Interviewer: The target is a PilZ domain-containing protein from Acidobacteriota: MRSGSQKKRFHRRYPTTGRFSGSQLPLHPSQPKSRAIEGKVRDISDGGFCVIAPHAPETSGLLQGRLLFPRMPAQIPTLVQVRWVEHAPSGPNYRIGLQYVI
The starting antibody Fv, with heavy (HC) and light (LC) chains each numbered sequentially, is: VH: QVQLVQSGAEVKKPGSSVKVSCKASGYTFTGAYMSWVRQAPGQGLEYLGYIDPRVGTITYNDKFKGRVTITADKSTSTAYMELSSLRSEDTAVYYCARLVFYIDGEDDFVWGQGTMVTVSS VL: DVVMTQSPLSLPVTLGQPASISCRSSQSLLDFFDNHQLYWFQQRPGQSPRRLIYKASNRASGVPDRFSGSGSGTDFTLKISRVEAEDVGVYYCMQAAHGPYTFGQGTKLEIK

A model of the two together, with the target as the first chain:
Amino acid sequence: MRSGSQKKRFHRRYPTTGRFSGSQLPLHPSQPKSRAIEGKVRDISDGGFCVIAPHAPETSGLLQGRLLFPRMPAQIPTLVQVRWVEHAPSGPNYRIGLQYVI
Amino acid sequence: QVQLVQSGAEVKKPGSSVKVSCKASGYTFTGAYMSWVRQAPGQGLEYLGYIDPRVGTITYNDKFKGRVTITADKSTSTAYMELSSLRSEDTAVYYCARLVFYIDGEDDFVWGQGTMVTVSS
Amino acid sequence: DVVMTQSPLSLPVTLGQPASISCRSSQSLLDFFDNHQLYWFQQRPGQSPRRLIYKASNRASGVPDRFSGSGSGTDFTLKISRVEAEDVGVYYCMQAAHGPYTFGQGTKLEIK
């Protein structure tokens, strides 16, 4: 195959304007309602996505939430497993790795 | 309905340590940051650091790194700030403050009543 | 550390007249979410600080509409359209865009 096709695989990722909003699922129904995790969606793949958020979820829990993209008429319900949480170098920012459960 | 109630005033000798408590109520303790700020008499506000009780992340102002320790006890909804090797210039009112940041909402910044710490011989 | 510079440091005002306080940062306060992480607090004599303005221009719940904030990047302003007796105190700007968070020196507002 021609060598020029390999350069196209390094093409910049498309900017995402998607948002995620999700709540940590409690272990017991009587537990206080936890604050929703809200963030900007990054790095979408077929297995999951990354969220940049001002607050973080529990490191190994489940989130029940929604994906919102501009000009979409409906929100996309999603259940995700928290896979990793990274604290940003400045400010109260986190990068959160989420994996689709179903 | 959010309340932050701090421990009482303290008088300390130079070289000792002080530990100030901040008991939170009226919200889910792990849903917000807890930060610490001090104010020397007649002076402005100075940030010490914060803890995120949900994930245990702690960030200090480097000016105080090595002397300040910030902790939280989720079971009692209480945050602590400990300052070691006290000097007279550490005389100040120490505040805890609850912080919540939103992308598209009203950030929340609620202060405790303050704890006077006096360092003198 | 981000340096926050307030002006003036002392602000005597006649009741019912406007007041304006400037705050300048040594770095841009625009965050990843396109918010300016700049806050204004009021500290009345003998009290804890209270929130006035969040994200540079948004009035916190319960704050009278005579208070307003404006600005972007590195230059910010708090305005009081008509000063009342209860407005006496010290006003602080604070940035939360860069760790560690830092405050301005404070502006003492007095009724003359």
């Amino acid at each position: 195959m021609r060598s020029g096709s390999q350069k196209k695989r390094f093409h910049r990722r498309y900017p995402t304007t998607g948002r995620f909003s999700g709540s940590q699922l409690p272990l017991h129904p009587s537990q206080p309602k936890s604050r929703a995790i809200e963030g900007k969606v990054r790095d979408i793949s077929d297995g999951g996505f990354c969220v940049i958020a001002p607050h973080a979820p529990e490191t190994s829990g489940l989130l029940q939430g929604r994906l919102l993209f501009p000009r979409m008429p409906a929100q996309i319900p999603t259940l995700v497993q928290v896979r990793w949480v990274e604290h940003a170098p400045s400010g109260p920012n986190y990068r959160i790795g989420l994996q689709y459960v179903i | 309905q959010v309340q932050l109630v701090q421990s009482g005033a303290e008088v300390k000798k130079p070289g000792s340590s002080v530990k100030v408590s901040c008991k939170a109520s009226g919200y889910t303790f792990t849903g917000a940051y807890m930060s610490w700020v001090r104010q020397a008499p007649g002076q402005g506000l100075e940030y010490l650091g914060y803890i995120d009780p949900r994930v245990g992340t702690i960030t200090y102002n480097d000016k105080f790194k090595g002397r300040v320790t910030i902790t939280a006890d989720k079971s009692t909804s209480t945050a602590y700030m400990e300052l070691s090797s006290l000097r007279s210039e550490d005389t100040a009112v120490y505040y805890c403050a609850r912080l919540v940041f939103y992308i598209d909402g009203e950030d929340d910044f609620v202060w405790g009543q303050g704890t006077m710490v006096t360092v003198s011989s | 550390d981000v340096v926050m510079t307030q002006s003036p440091l002392s602000l005597p005002v006649t009741l019912g007249q406007p007041a304006s306080i400037s705050c300048r940062s040594s770095q841009s306060l625009l965050d990843f979410f396109d918010n300016h992480q700049l806050y204004w607090f009021q500290q009345r004599p003998g009290q804890s600080p209270r929130r006035l303005i969040y994200k540079a221009s948004n009035r916190a719940s319960g704050v009278p509409d005579r208070f307003s904030g404006s600005g972007s990047g590195t230059d910010f302003t708090l305005k009081i359209s008509r000063v009342e007796a209860e407005d006496v105190g010290v006003y602080y700007c604070m940035q939360a865009a860069h760790g560690p968070y830092t405050f301005g020196q404070g502006t003492k507002l007095e009724i003359k």

Designer: All structures and binding outcomes here are computed, with no affinity measurements behind them.

Interviewer: What does HC V100→S do?

Designer: Predicted affinity is far lower. The valine, in CDR-H3, rests against target R35, while the serine design cannot be placed reliably on the target. Losing nonpolar surface beside the arginine may be the cost. The start remains the incumbent, our best so far.

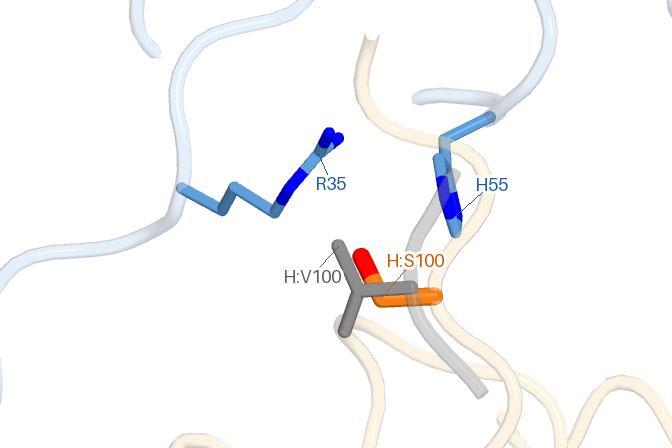
HC V100→S is overlaid on the earlier pose near target R35 and H55, with the old side chain gray, the new orange and target residues blue. Only one of the repeated predictions is pictured each time, with dashes for its possible hydrogen bonds; only those that persist from model to model count as bonds in the text.

Interviewer: And HC D52→V, in CDR-H2?

Designer: This too gives far lower predicted affinity. The aspartate hydrogen-bonds to target Y94, which a valine side chain cannot do. That is a plausible cause, though the variant has no dependable pose to confirm it.

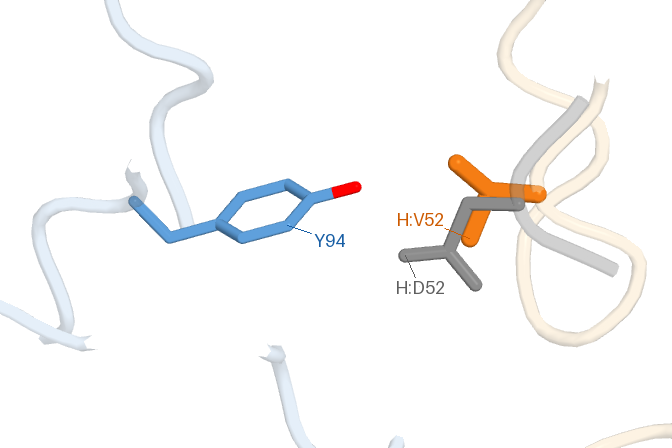
HC D52→V is overlaid on the earlier pose beside target Y94.

Interviewer: How about HC Y50→L + LC A97→H?

Designer: Predicted affinity is about the same, so the incumbent stays. HC Y50 hydrogen-bonds to target H87, whereas leucine finds no lasting partner, and HC Y33 loses touch with target P92. In CDR-L3, LC position 97 goes from grazing target S90 and G91 to a backbone hydrogen bond with G91. Gain and loss may cancel.

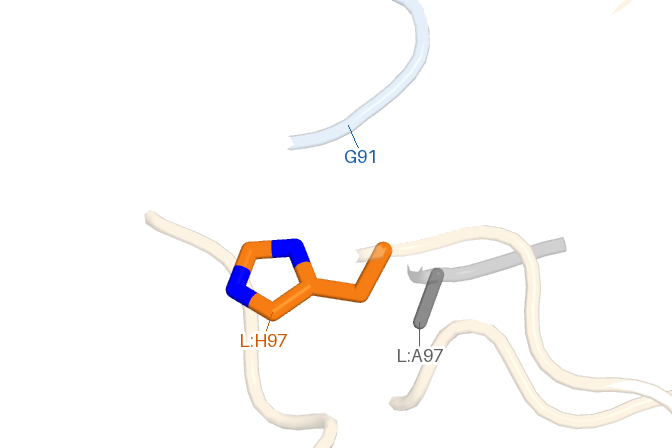
LC A97→H is shown with target G91.

Interviewer: What happens with HC G31→D?

Designer: Predicted affinity is higher, and this design becomes the incumbent. The CDR-H1 glycine only brushes target R35 and H55. Aspartate lies against R35 and hydrogen-bonds to its backbone, and its negative charge probably suits the arginine. That apparently outweighs the lost contact between HC Y33 and target Y94.

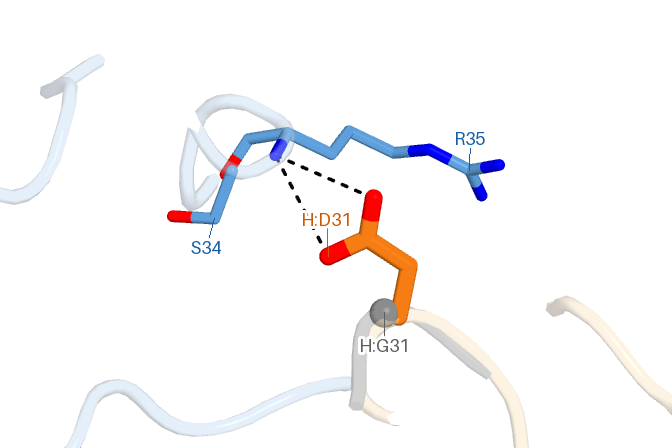
HC G31→D appears beside target S34 and R35.

Interviewer: On that background, what about HC Y33→N + HC Y50→R?

Designer: The pair has far lower predicted affinity. In the incumbent, HC Y33 hydrogen-bonds to the target's P54 backbone and leans on H55 and P92, while HC Y50 bonds to target H87. Removing both rings may strip away a fitted surface, but the new pose is uncertain and neither substitution can be blamed alone.

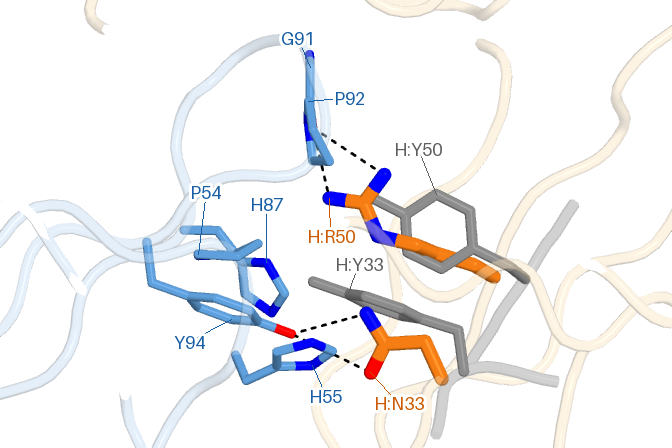
HC Y33→N + HC Y50→R is shown among target P54, H55, H87, G91, P92 and Y94.

Interviewer: And HC D31→F?

Designer: Predicted affinity is much lower. Phenylalanine sits against target S34 and R35 but loses the hydrogen bond to the R35 backbone. Since aspartate beats both glycine and phenylalanine, the position seems to reward polar bonding or charge more than bulk.

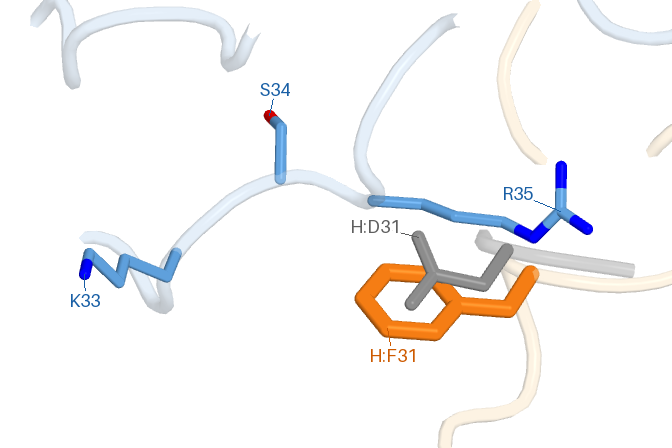
HC D31→F is drawn with target K33, S34 and R35.

Interviewer: How does HC Y33→R + HC T57→R fare?

Designer: It comes out lower in predicted affinity. HC R33 hydrogen-bonds to the target backbone at P54 and P92, but lacks the tyrosine's snug fit against H55 and P92. HC R57 still meets target H87, yet drops the threonine's hydrogen bond to Y94. Either loss could matter.

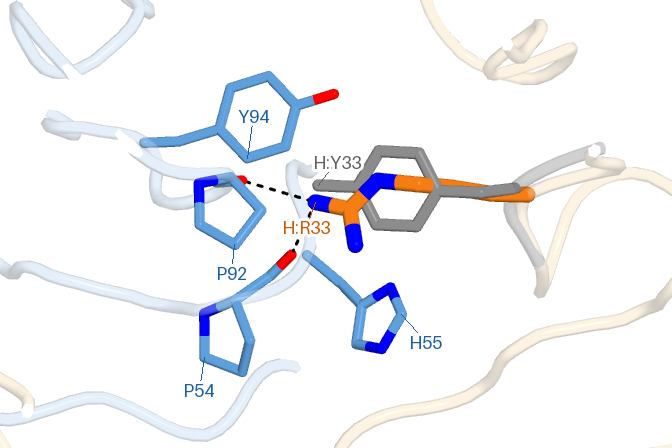
HC Y33→R is shown near target P54, H55, P92 and Y94.

Interviewer: What of HC F101→R, in CDR-H3?

Designer: Predicted affinity hardly moves, and phenylalanine stays. Arginine keeps the backbone hydrogen bond to target H55 and the contact with P92, though not with P54. HC Y33 also slips off target P92. The main-chain bond may matter more here than the ring.

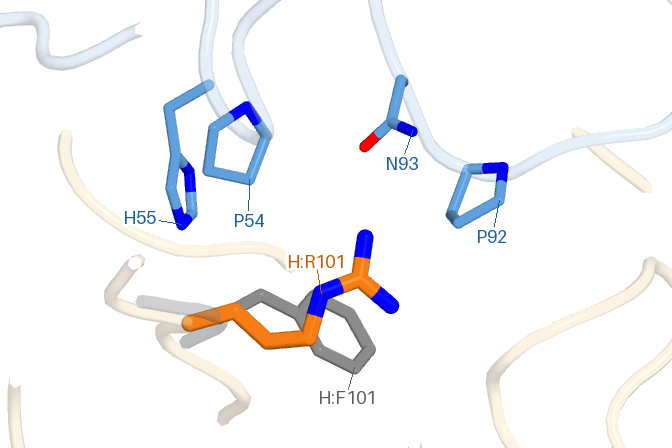
HC F101→R appears with target P54, H55, P92 and N93.

Interviewer: And HC F101→W + LC F33→V?

Designer: Predicted affinity is lower. Tryptophan preserves the old contacts and also presses against target H55. In CDR-L1, however, LC F33 covers target K40, I52, A53 and P54, whereas valine reaches only K40. LC F32 also loses its backbone hydrogen bond to target K40. Uncovering that largely nonpolar patch is a likely cost, though the substitutions are not separated.

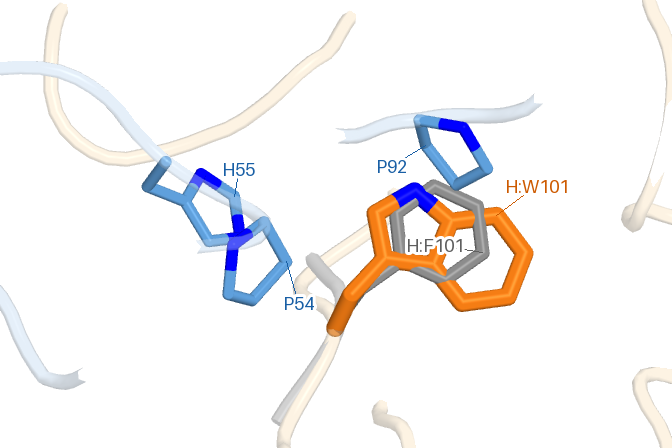
HC F101→W is shown against target P54, H55 and P92.

Interviewer: What does LC D34→S do?

Designer: It leaves predicted affinity essentially unchanged and is not kept. Aspartate only skims target K40, and serine makes no persistent contact. HC Y33 regains target Y94, while the LC F32 backbone bond to target K40 disappears again, suggesting that this bond is dispensable.

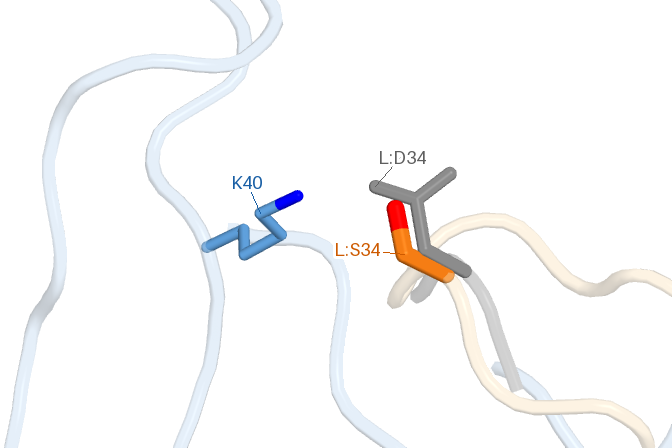
LC D34→S is drawn beside target K40.

Interviewer: How about LC G99→L, in CDR-L3?

Designer: Predicted affinity is higher, so leucine joins HC D31 in the incumbent. Glycine lightly touches target S90 and G91, and leucine is just as tentative with H87 and G91. HC Y33 settles back against target Y94, but it does so with LC D34→S too. The contacts do not really explain this gain.

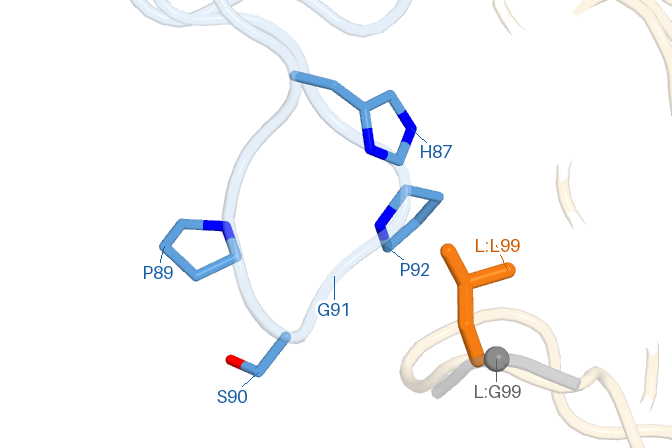
LC G99→L is shown near target H87 and P89 through P92.

Interviewer: What follows from HC F101→W + LC F33→W?

Designer: Lower predicted affinity. LC W33 meets the same target residues as phenylalanine: K40, I52, A53, P54 and N93. HC W101 keeps the backbone bond to target H55 and adds contact with P54, H55 and P92. HC V100 and HC Y102 close in on target R35, while HC Y33 leaves target Y94. The cause is unclear. Both designs containing HC W101 fall behind, but each also alters LC F33.

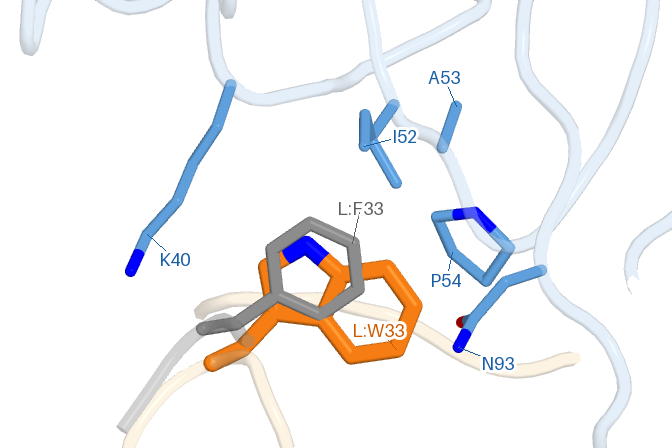
LC F33→W appears with target K40, I52, A53, P54 and N93.

Interviewer: And HC V100→D?

Designer: Predicted affinity is far lower. The incumbent's valine just grazes target R35 and H55, whereas aspartate forms a salt bridge with R35. But HC D31 loses its contact with target S34 and its bond to the R35 backbone, and HC R54 parts from target P57, although HC Y50 gains target P92. The bridge may disturb a better arrangement. With serine also costly, this position seems to prefer a nonpolar side chain.

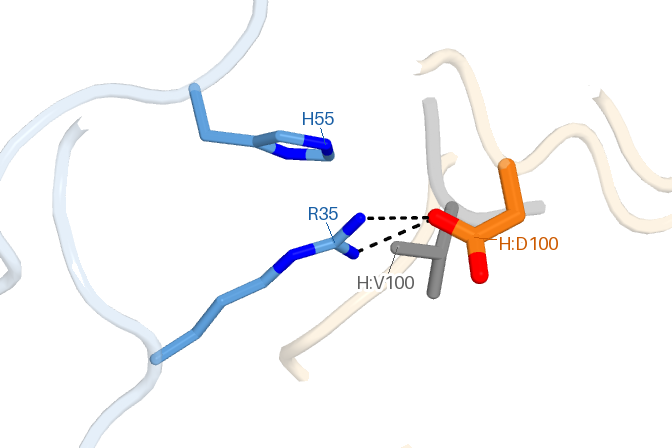
HC V100→D is shown beside target R35 and H55.

Interviewer: How does HC Y102→T + LC Y101→F fare?

Designer: It has higher predicted affinity, and both substitutions enter the incumbent. HC position 102 trades a faint touch on target R35 for one on P54, and LC F101 rests on target P92 as the tyrosine does. HC Y50 gains target P92, while HC Y33 loses target Y94. A better nonpolar fit around the proline is possible, but neither substitution earns separate credit.

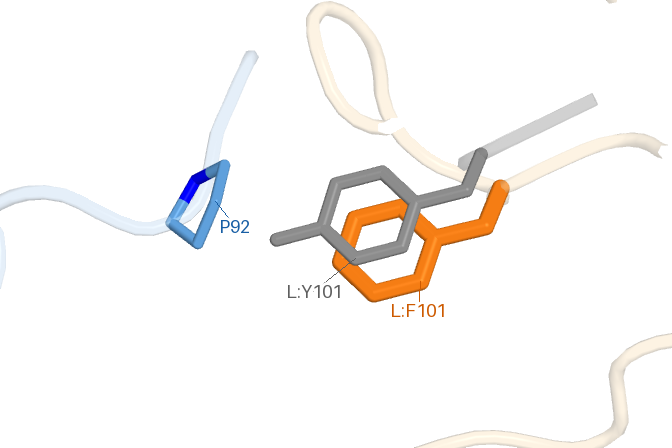
LC Y101→F is drawn with target P92.

Interviewer: What about HC R54→Y + HC T57→R?

Designer: Predicted affinity is much lower. HC R54 hydrogen-bonds to the target's A56 backbone and lies along P57 and E58, but tyrosine meets R35 instead. HC position 57 exchanges its target H87 contact and Y94 hydrogen bond for a bond to the P57 backbone and contact with Y94. The pose shifts: HC T30 and HC D52 engage target R35, while HC T28 and HC D31 lose their hold on the target's K33 to R35 loop. The new contacts apparently fail to compensate.

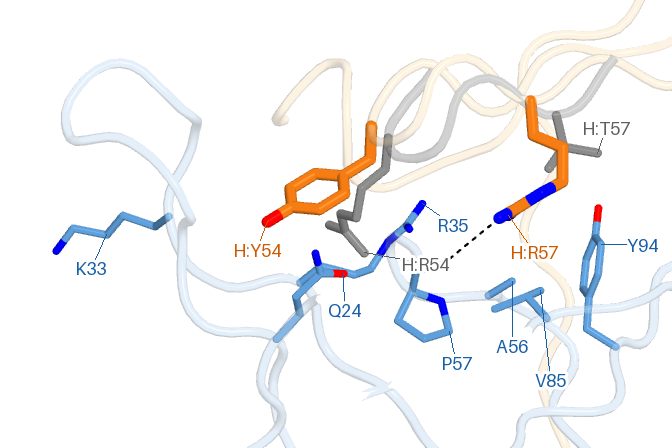
HC R54→Y + HC T57→R is shown with the old binder overlaid on the new pose, near target K33, R35, A56, P57 and Y94.

Interviewer: And going back, with LC L99→G?

Designer: Predicted affinity is about level, so leucine stays. In this incumbent it nestles against target S90 and G91, with a main-chain hydrogen bond to the S90 backbone. Glycine merely brushes G91, and HC Y50 loses target P92. These losses cost little, so leucine's earlier advantage may depend on the surrounding sequence.

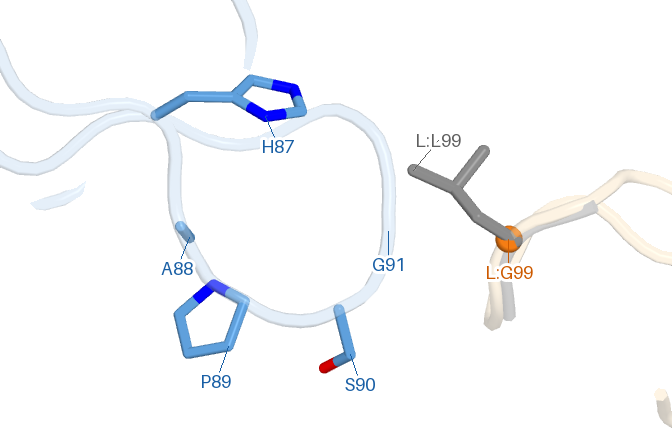
LC L99→G appears beside target H87 through G91.

Interviewer: Which design is best overall?

Designer: The one carrying HC G31→D + HC Y102→T + LC G99→L + LC Y101→F. Its predicted affinity is far higher than the start's, and its interface is modelled with confidence. Its sequence is: VH: QVQLVQSGAEVKKPGSSVKVSCKASGYTFTDAYMSWVRQAPGQGLEYLGYIDPRVGTITYNDKFKGRVTITADKSTSTAYMELSSLRSEDTAVYYCARLVFTIDGEDDFVWGQGTMVTVSS VL: DVVMTQSPLSLPVTLGQPASISCRSSQSLLDFFDNHQLYWFQQRPGQSPRRLIYKASNRASGVPDRFSGSGSGTDFTLKISRVEAEDVGVYYCMQAAHLPFTFGQGTKLEIK

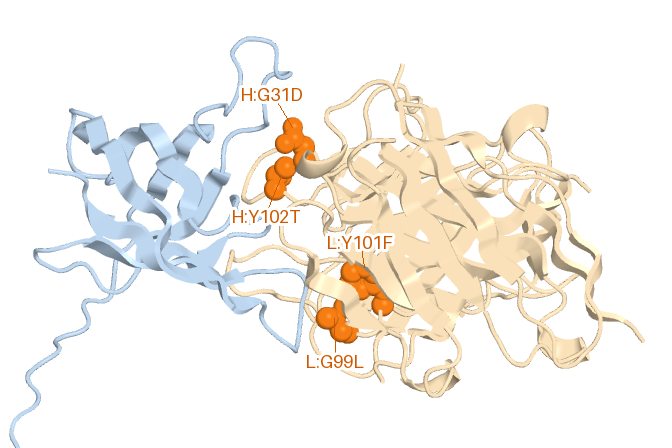
The whole complex shows the target in pale blue and the binder in pale orange, with side chains that differ from the start as orange spheres.

Interviewer: What does this target want from a binder?

Designer: Around target R35, the predictions favor aspartate at HC 31, bonding to the backbone, and nonpolar valine at HC 100. Along target P54 to E58, H87 and Y94, they favor keeping the aromatic HC Y33 and the hydrogen-bonding HC D52, R54 and T57, though only D52 is varied alone. Phenylalanine at LC 33 appears to suit the target's I52 to P54 patch, and HC T102 with LC F101 is favored as a pair. HC I103 against target E38 and G39, and the HC D104 salt bridge to target R19, also support the modelled interface but are never varied.

There is some latitude at HC 50, HC 101, LC 34 and LC 99. The predictions argue against serine or aspartate at HC 100, phenylalanine at HC 31, valine at HC 52, and tryptophan at HC 101 combined with resizing LC F33. They also disfavor new contacts, even salt bridges, that come at the expense of the hold on the target's R35 backbone.